Interviewer: How does a small protein grip a site where exposed hydrophobic side chains and a strand's backbone lie among histidines and positive charges? That is the problem posed by our target, a bacterial transposase IS200-like domain-containing protein.

The target sequence is: MSQSLARNVVHLVFSTKNRRPLIRPEVRDRLFAYLAGTLNEMNCPAIKVGGVEDHVHLLFVLSKTLAMWDVVKDVKKGSSIWAKEHVNPDFYWQTGYAAFSVSRSNEERVTEYIVGQQEHHKKRTFQDEFRAFLRKHDIEWDERYVWD

The starting minibinder, 67 residues long, is: DRVSYAYFYDDDGRVQALVEFRESPDHVEVTILFKSGEIVEMVRPDIAEAQHAAAMEFAEYMIALEQ

Here is the predicted structure of the unmutated complex.
């Protein structure tokens, strides 16, 4: 029986240094697998790892025995060494990270966001993202009147 | 409306920003207060997009600190 009253799901995001677009499509699956493997080895079960050319999203269950900074330190260190060898010898992560607690009701939404982020390879504007939201929820709109 | 908060950190675990998410049925309002005192506000369609956008603003903030 679990001693925890709550499962602590974290959405962790960090970028390449200066947001350089170093994470090419052909290396992404390998990088994501490396990150997920590191999380799993730390007893932080990975739910989904994804990203695009300049940042990554890690969705995982935070171990009851680790602080968030312990996890960030290890995932950044190991993946940076790996990426210097397999992606670019000048690979660095940007200093800092964003971490969000994810409610059970939002786990699926965040997972689907991570999965779907690469489906649109074009630069997105807020308007494009809002239109996608409206279609996903089957909301009719007239574009002449939405953007005010 | 549901309100939630997050803290953003440097790699030494020091807080660099506080973020507020205000979820409405059809959008999320995001307010970021950086340690510098700078405030950034934005609107996104849902919480996942709001979290992503806040993380990117924070990445830009950290880049600027290193200048």
């Amino acid at each position: 029986m679990s001693q925890s009253l709550a499962r602590n799901v974290v959405h962790l995001v960090f970028s390449t240094k200066n947001r350089r677009p170093l994470i090419r499509p052909e290396v992404r699956d390998r990088l994501f697998a490396y990150l997920a493997g590191t999380l799993n080895e730390m007893n932080c079960p990975a739910i989904k790892v994804g990203g695009v050319e300049d940042h990554v999203h890690l969705l995982f269950v935070l171990s009851k025995t680790l602080a968030m900074w312990d996890v960030v330190k290890d995932v950044k260190k190991g993946s940076s060494i790996w990426a210097k060898e397999h992606v670019n010898p000048d690979f660095y992560w940007q200093t800092g990270y964003a971490a969000f607690s994810v409610s059970r009701s939002n786990e699926e939404r965040v997972t689907e966001y991570i999965v779907g982020q690469q489906e649109h390879h074009k630069k997105r504007t807020f308007q494009d993202e809002f239109r996608a939201f409206l279609r996903k929820h089957d909301i009719e709109w007239d574009e002449r009147y939405v953007w005010d | 409306d549901r309100v939630s908060y997050a803290y953003f950190y440097d790699d030494d675990g020091r807080v660099q920003a506080l973020v507020e998410f205000r979820e409405s049925p059809d959008h999320v309002e995001v307010t970021i207060l950086f340690k510098s005192g700078e405030i950034v506000e934005m609107v996104r369609p849902d919480i996942a997009e709001a979290q992503h956008a806040a993380a990117m603003e924070f990445a830009e903030y950290m880049i600027a600190l290193e200048q």

Designer: It has to cover the greasy surface while giving polar groups partners to replace the water they lose. The binder's first strand forms a backbone hydrogen bond with target Tyr97, and several side chains gather around target Phe100. Its helix runs from target Tyr113, past His55, to the loops carrying Arg19 and Gln94. All structures and outcomes here are computed rather than measured, with each effect coming from a comparison of predicted interfaces. Each variant is judged against the parent sequence, meaning the best design so far.

Interviewer: What happens with Tyr9 to Val and Ile63 to Asn in the binder?

Designer: Computed binding goes down sharply. Val9 keeps the backbone bond and packing with target Tyr97. On the helix, Ile63 rests against target Asn18, Arg19 and Gln94, whereas Asn63 engages only Asn18. Binder Glu66 also loses its links to target Lys17 and Gln94. A loosened helix end is a plausible cause, though the substitutions are not separated.

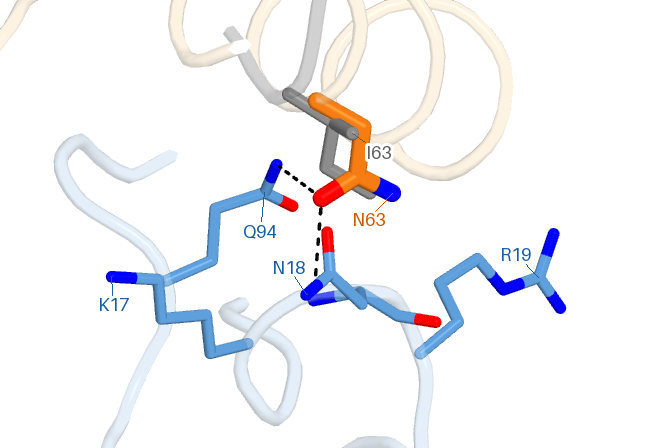
Ile63 to Asn near target Lys17, Asn18, Arg19 and Gln94, with the old side chain gray, the new one orange and target residues blue. Each close-up shows one of several predicted models, with close polar atoms joined by dashes; a bond that most other predictions lack is treated as absent in the text.

Interviewer: And Phe8 to Tyr with Glu23 to His?

Designer: The calculation strongly disfavors the pair and cannot place the binder reliably. In the parent sequence, Phe8 lies against target Ala98 and Phe100, while Glu23, on the second strand, grazes target Asn106. Burying a new hydroxyl could be costly, but that is a guess.

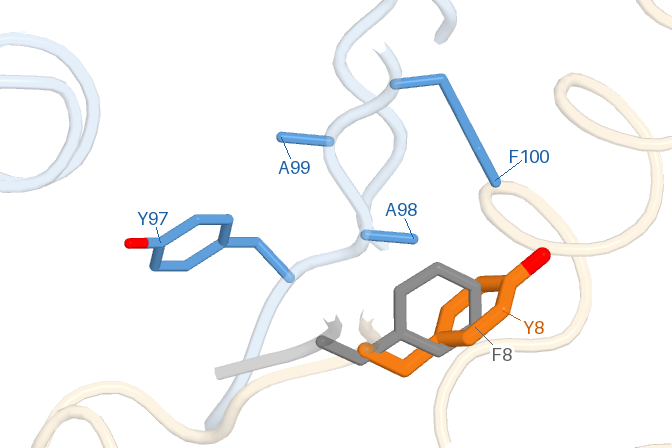
Phe8 to Tyr, overlaid on the parent pose, near target Ala98 and Phe100.

Interviewer: What about Phe58 to Asn alone?

Designer: Predicted binding is far weaker, and no dependable pose emerges. Phe58 extends from the helix over target Gly96 and Tyr97. A small polar amide probably cannot replace a broad ring on that surface.

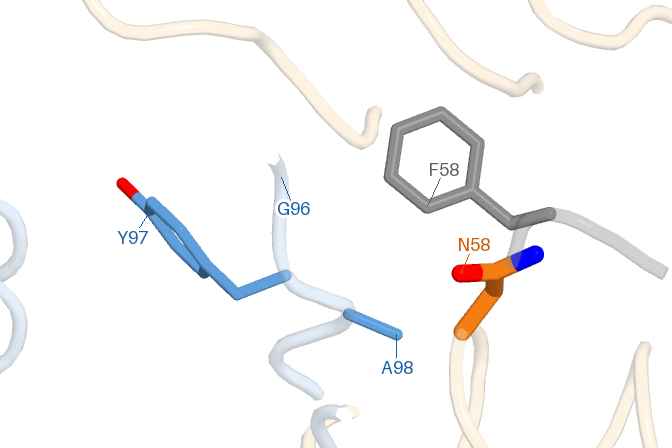
Phe58 to Asn, overlaid on the parent pose, near target Gly96, Tyr97 and Ala98.

Interviewer: How do Arg44 to Ile and Gln51 to Ile fare?

Designer: That variant scores far below the parent sequence, with its placement uncertain. Arg44, on the fourth strand, only brushes target Glu129, but Gln51 on the helix hydrogen-bonds to target His11 and lies against Phe100. An isoleucine side chain cannot make that bond, which may contribute.

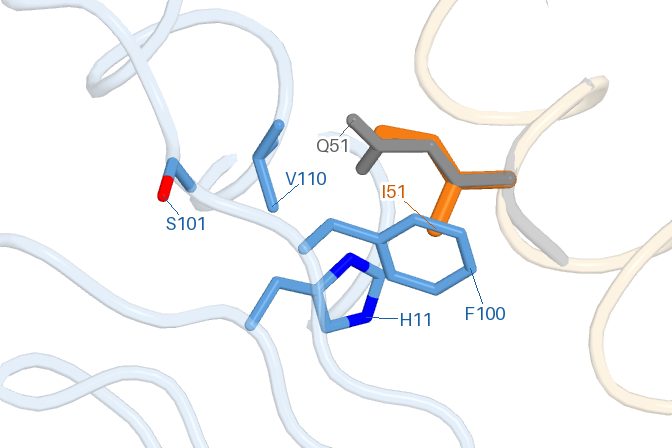
Gln51 to Ile, overlaid on the parent pose, near target His11 and Phe100.

Interviewer: Suppose it is Gln51 to Trp, together with Asp10 to Ser?

Designer: It is predicted to bind much worse, again without a trustworthy pose. Asp10 sits in a loop, skimming target Gly96 and Tyr97. Tryptophan may be too bulky for glutamine's place beside target His11, although the loop substitution could also matter.

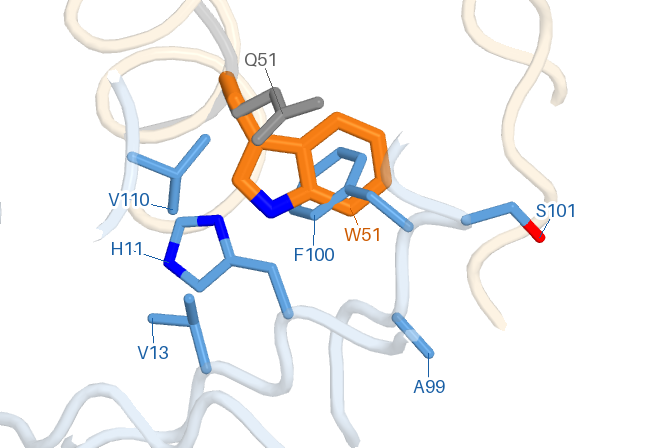
Gln51 to Trp, overlaid on the parent pose, near target His11, Val13 and Phe100.

Interviewer: What comes of Glu23 to Arg and Met62 to Val?

Designer: Computed binding goes down. Binder position 23 stays at the fringe of target Asn106. On the helix, Met62 covers target Thr95 and Gly96, while Val62 meets Gln94 and Thr95. Valine's shorter reach and poorer fit to helices might explain this, but so might the charge reversal.

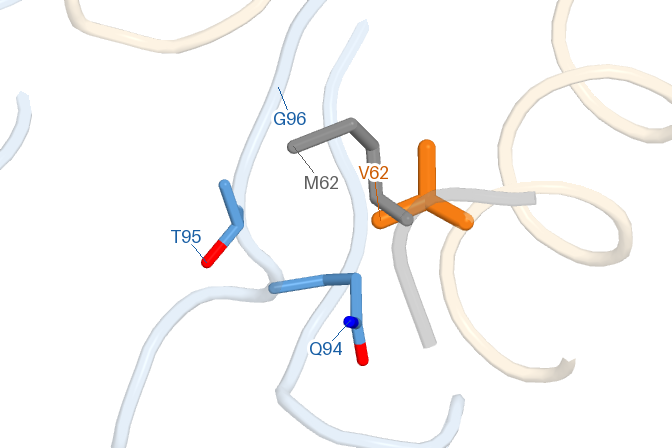
Met62 to Val beside target Gln94, Thr95 and Gly96.

Interviewer: And Glu60 to Asp?

Designer: Predicted binding is stronger, so this becomes the parent sequence. Either acid forms a salt bridge from the helix to target Arg19, so the contacts do not explain the gain. Perhaps the shorter side chain gives up less freedom in pairing with the arginine.

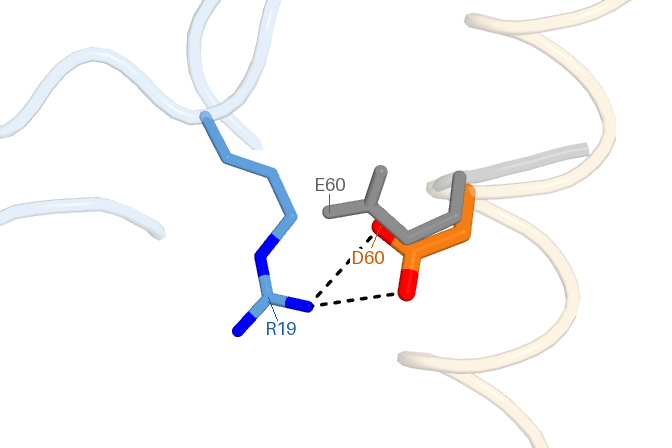
Glu60 to Asp beside target Arg19.

Interviewer: With Asp60 in place, what do Asp11 to Glu and Ala59 to Asp do?

Designer: They are heavily disfavored by the calculation. In the binder's loop, Glu11 preserves the salt bridge to target Lys76 and the hydrogen bond to Gly96. On the helix, Ala59 lightly touches target Ser15, Arg19 and Gln94; Asp59 bonds to Ser15 and presses against Arg19, which loses contact with binder Ile63. Confining a charge there may cost more than the new contacts repay.

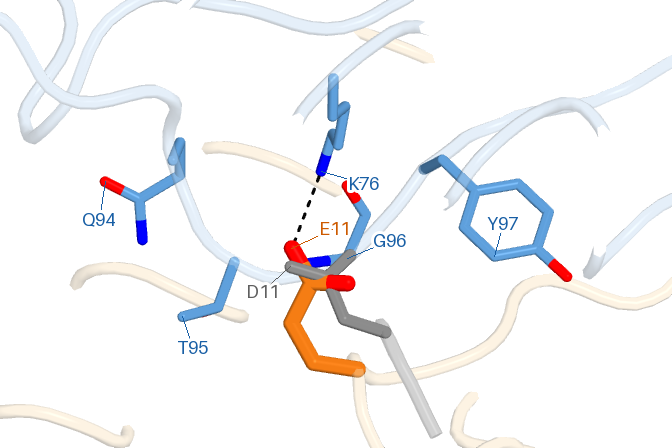
Asp11 to Glu near target Lys76, Thr95 and Gly96.

Interviewer: What about Phe21 to Leu with Gln67 to Arg?

Designer: Computed binding goes up a great deal, and both are carried forward. Leu21, on the second strand, contacts target Phe100 as phenylalanine does, and binder Glu23 gains a hydrogen bond to target Asn106. The terminal Gln67 grazes target Asn18, while Arg67 has no lasting partner. Leucine may let the sheet settle more comfortably, but neither substitution can take sole credit.

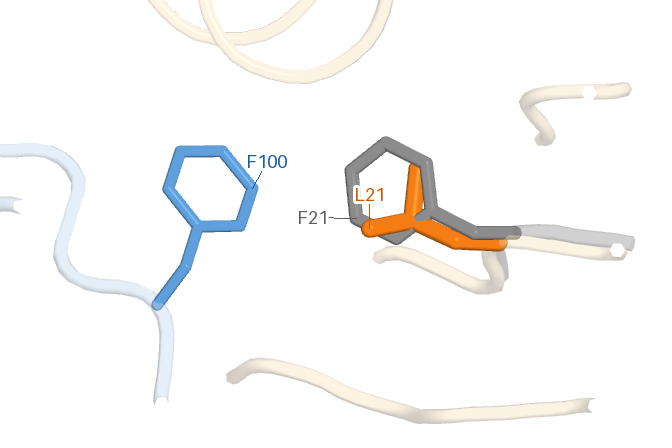
Phe21 to Leu beside target Phe100.

Interviewer: How does Arg2 to Lys compare?

Designer: It scores about level with the parent sequence, so Arg2 stays. From the first strand, arginine hydrogen-bonds to target Ser103 and Ser105, and lysine only to Ser103. The Ser105 bond appears dispensable.

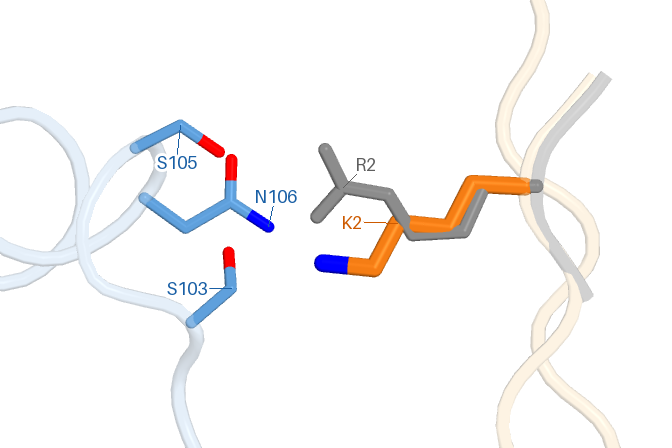
Arg2 to Lys near target Ser103, Ser105 and Asn106.

Interviewer: And Ala59 to Val?

Designer: Predicted binding is much weaker, with no reliable placement. Alanine makes only light contact with target Ser15, Arg19 and Gln94, yet may have little room to grow. Crowding would fit both this result and the variant containing Asp59.

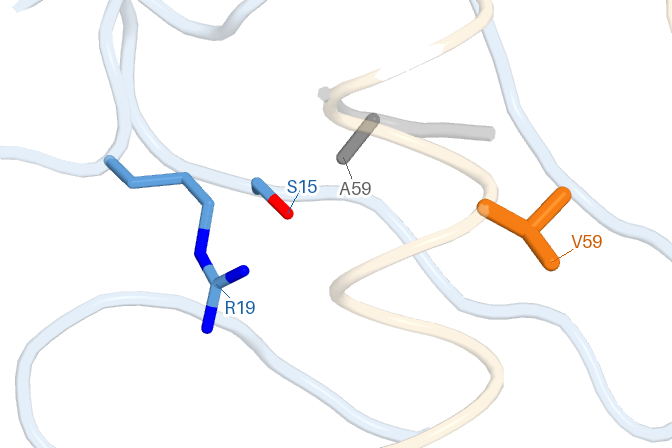
Ala59 to Val, overlaid on the parent pose, near target Ser15 and Arg19.

Interviewer: What follows from His52 to Asp and Ala64 to Glu?

Designer: The pair is favored by the calculation and joins the parent sequence. Both lie on the helix, though position 64 has no consistent target contact before or after. Asp52 keeps histidine's hydrogen bonds to target His55 and Tyr113 and also bonds to Gln117, while giving up packing against His55. A compact carboxylate plausibly suits this cluster of hydrogen-bond donors.

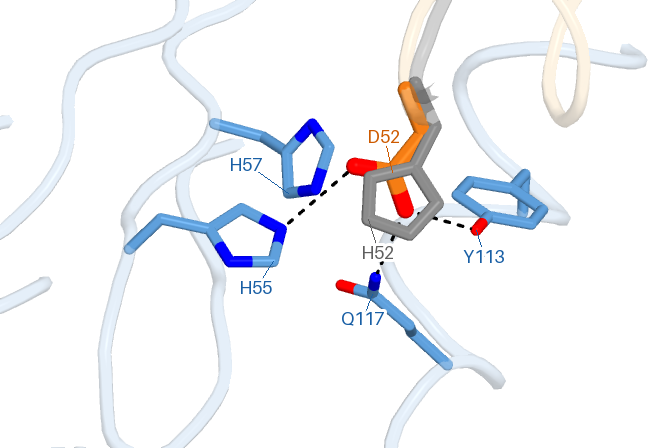
His52 to Asp among target His55, His57, Tyr113 and Gln117.

Interviewer: What does Tyr9 to Phe do?

Designer: Computed binding is essentially unchanged, and Tyr9 is retained. The backbone bond and packing with target Tyr97 both persist, suggesting that the binder's hydroxyl adds little.

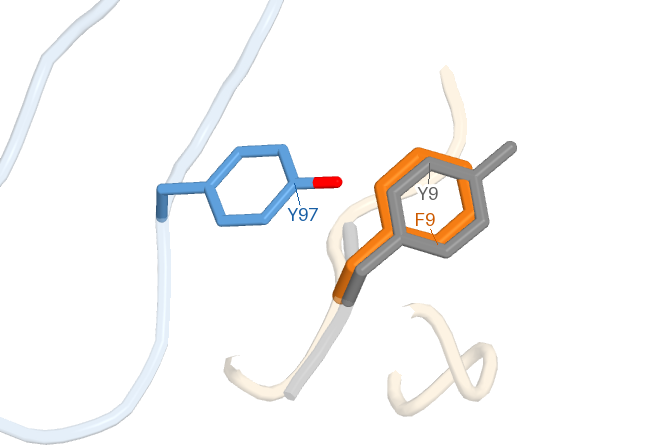
Tyr9 to Phe beside target Tyr97.

Interviewer: And Tyr9 to Phe combined with Asp52 to His?

Designer: This variant is predicted to bind worse. Phe9 keeps its contacts, while His52 regains packing against target His55 but loses the bond to Gln117. Since Phe9 alone is neutral, the drop points to position 52. Binder Glu64 is still present, which supports aspartate as a source of the earlier gain.

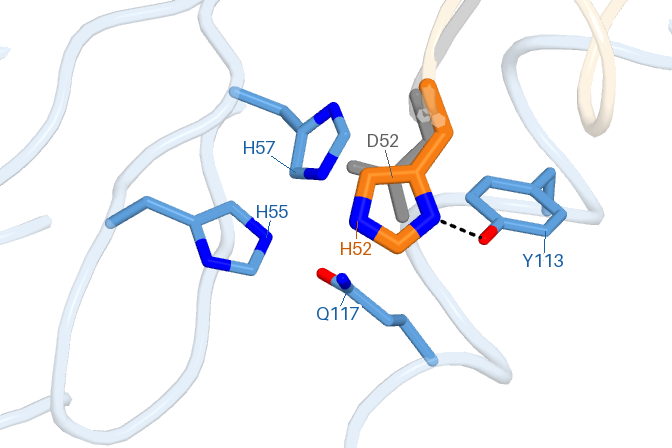
Asp52 to His among target His55, His57, Tyr113 and Gln117.

Interviewer: How about Phe8 to Pro with Ala48 to Gln?

Designer: It scores below the parent sequence. Pro8 touches target Ala98 but no longer Phe100. On the helix, Gln48 keeps target Val110 and Tyr113 but loses Arg109. Binder Arg2 and Glu23 also lose their hydrogen bonds to the target. Proline may distort the strand, or glutamine may displace the helix.

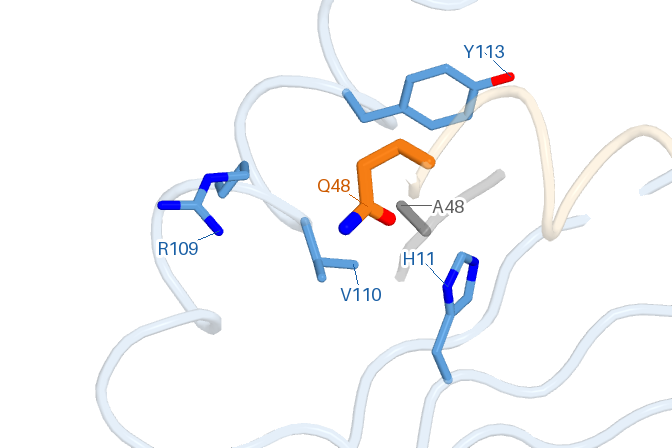
Ala48 to Gln near target Arg109, Val110 and Tyr113.

Interviewer: What is the result of Gln51 to Arg and Glu66 to Asp?

Designer: Predicted binding is weaker. Near the helix end, Asp66 maintains the links to target Lys17, Gln94 and Thr95. Arg51 stays against target Phe100 but lacks the His11 bond. The binder shifts, its Arg2 and Glu23 lose their hydrogen bonds, and its Arg44 approaches the like-charged target Arg131. Glutamine seems to suit position 51, although each replacement comes with another substitution.

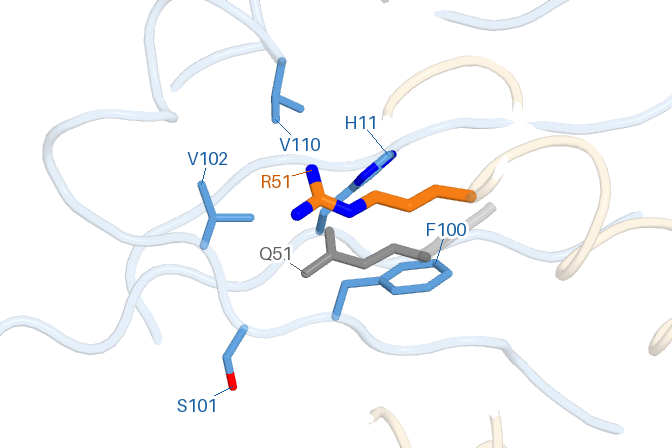
Gln51 to Arg near target His11, Phe100 and Val110.

Interviewer: And Glu66 to His?

Designer: The calculation has no real preference, so Glu66 remains. Histidine rests against target Thr95, giving up the salt bridge to Lys17 and the hydrogen bonds to Gln94 and Thr95. Those interactions may be worth little because water competes for them.

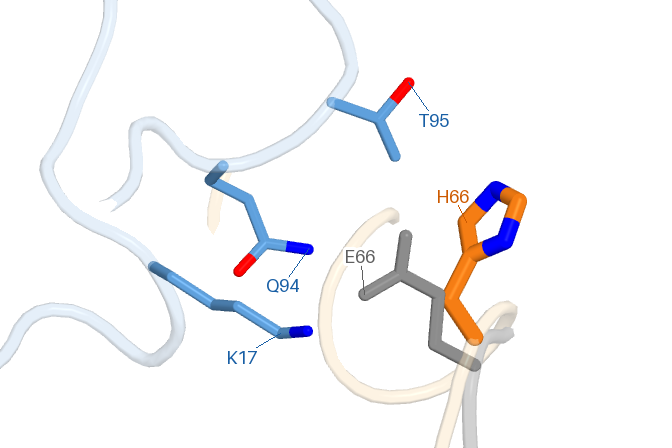
Glu66 to His near target Lys17, Gln94 and Thr95.

Interviewer: What about Asp12 to Pro with Asp60 to Asn?

Designer: Computed binding holds about steady, and neither is adopted. In the loop, Pro12 loses aspartate's faint touch on target Trp69, which binder Asp11 now contacts. Asn60 replaces the salt bridge to target Arg19 with a hydrogen bond, and binder Ala59 settles against that arginine. A short polar side chain may suffice at position 60, unless the substitutions offset each other.

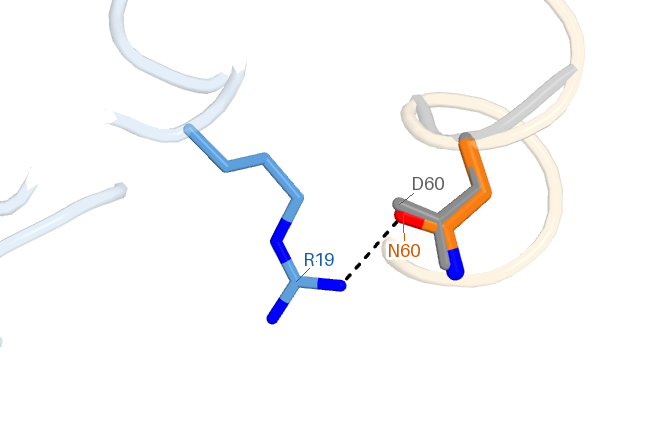
Asp60 to Asn beside target Arg19.

Interviewer: Which design comes out best overall?

Designer: The one carrying Phe21 to Leu, His52 to Asp, Glu60 to Asp, Ala64 to Glu and Gln67 to Arg. It is predicted to bind far better than the starting design, and its interface is modelled with confidence.

Its sequence is: DRVSYAYFYDDDGRVQALVELRESPDHVEVTILFKSGEIVEMVRPDIAEAQDAAAMEFADYMIELER

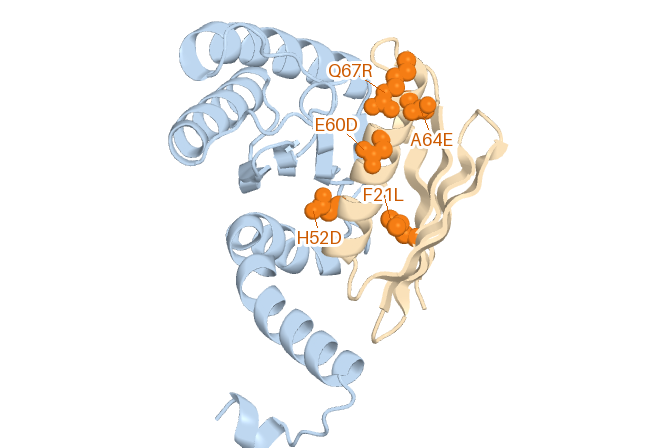
The whole final complex, with the target pale blue, the binder pale orange and side chains that differ from the start as orange spheres.

Interviewer: So what does this target want from a binder?

Designer: The predictions favor a hydrophobic center, with binder Ala6, Phe8 and Leu21 around target Phe100, and binder Phe58 over target Gly96 and Tyr97. Binder position 9 pairs with the target's backbone and accepts tyrosine or phenylalanine.

Along the helix, they favor well-fitted polar side chains: Gln51 for target His11, Asp52 for target His55, Tyr113 and Gln117, and a short residue such as Asp60 for target Arg19. They also favor keeping Ala59 small. The case for binder Ala48, Met62 and Ile63 is less certain, because it rests on paired substitutions, as does that for Phe8, Leu21 and Gln51. At the edges, the binder tolerates lysine at position 2 and histidine at 66.

The predictions argue most directly against enlarging Ala59, trading the Phe58 ring for a small amide, or returning to His52 or Glu60. More tentatively, they discourage a hydroxyl or proline at binder position 8, and hydrophobic or positively charged replacements for Gln51.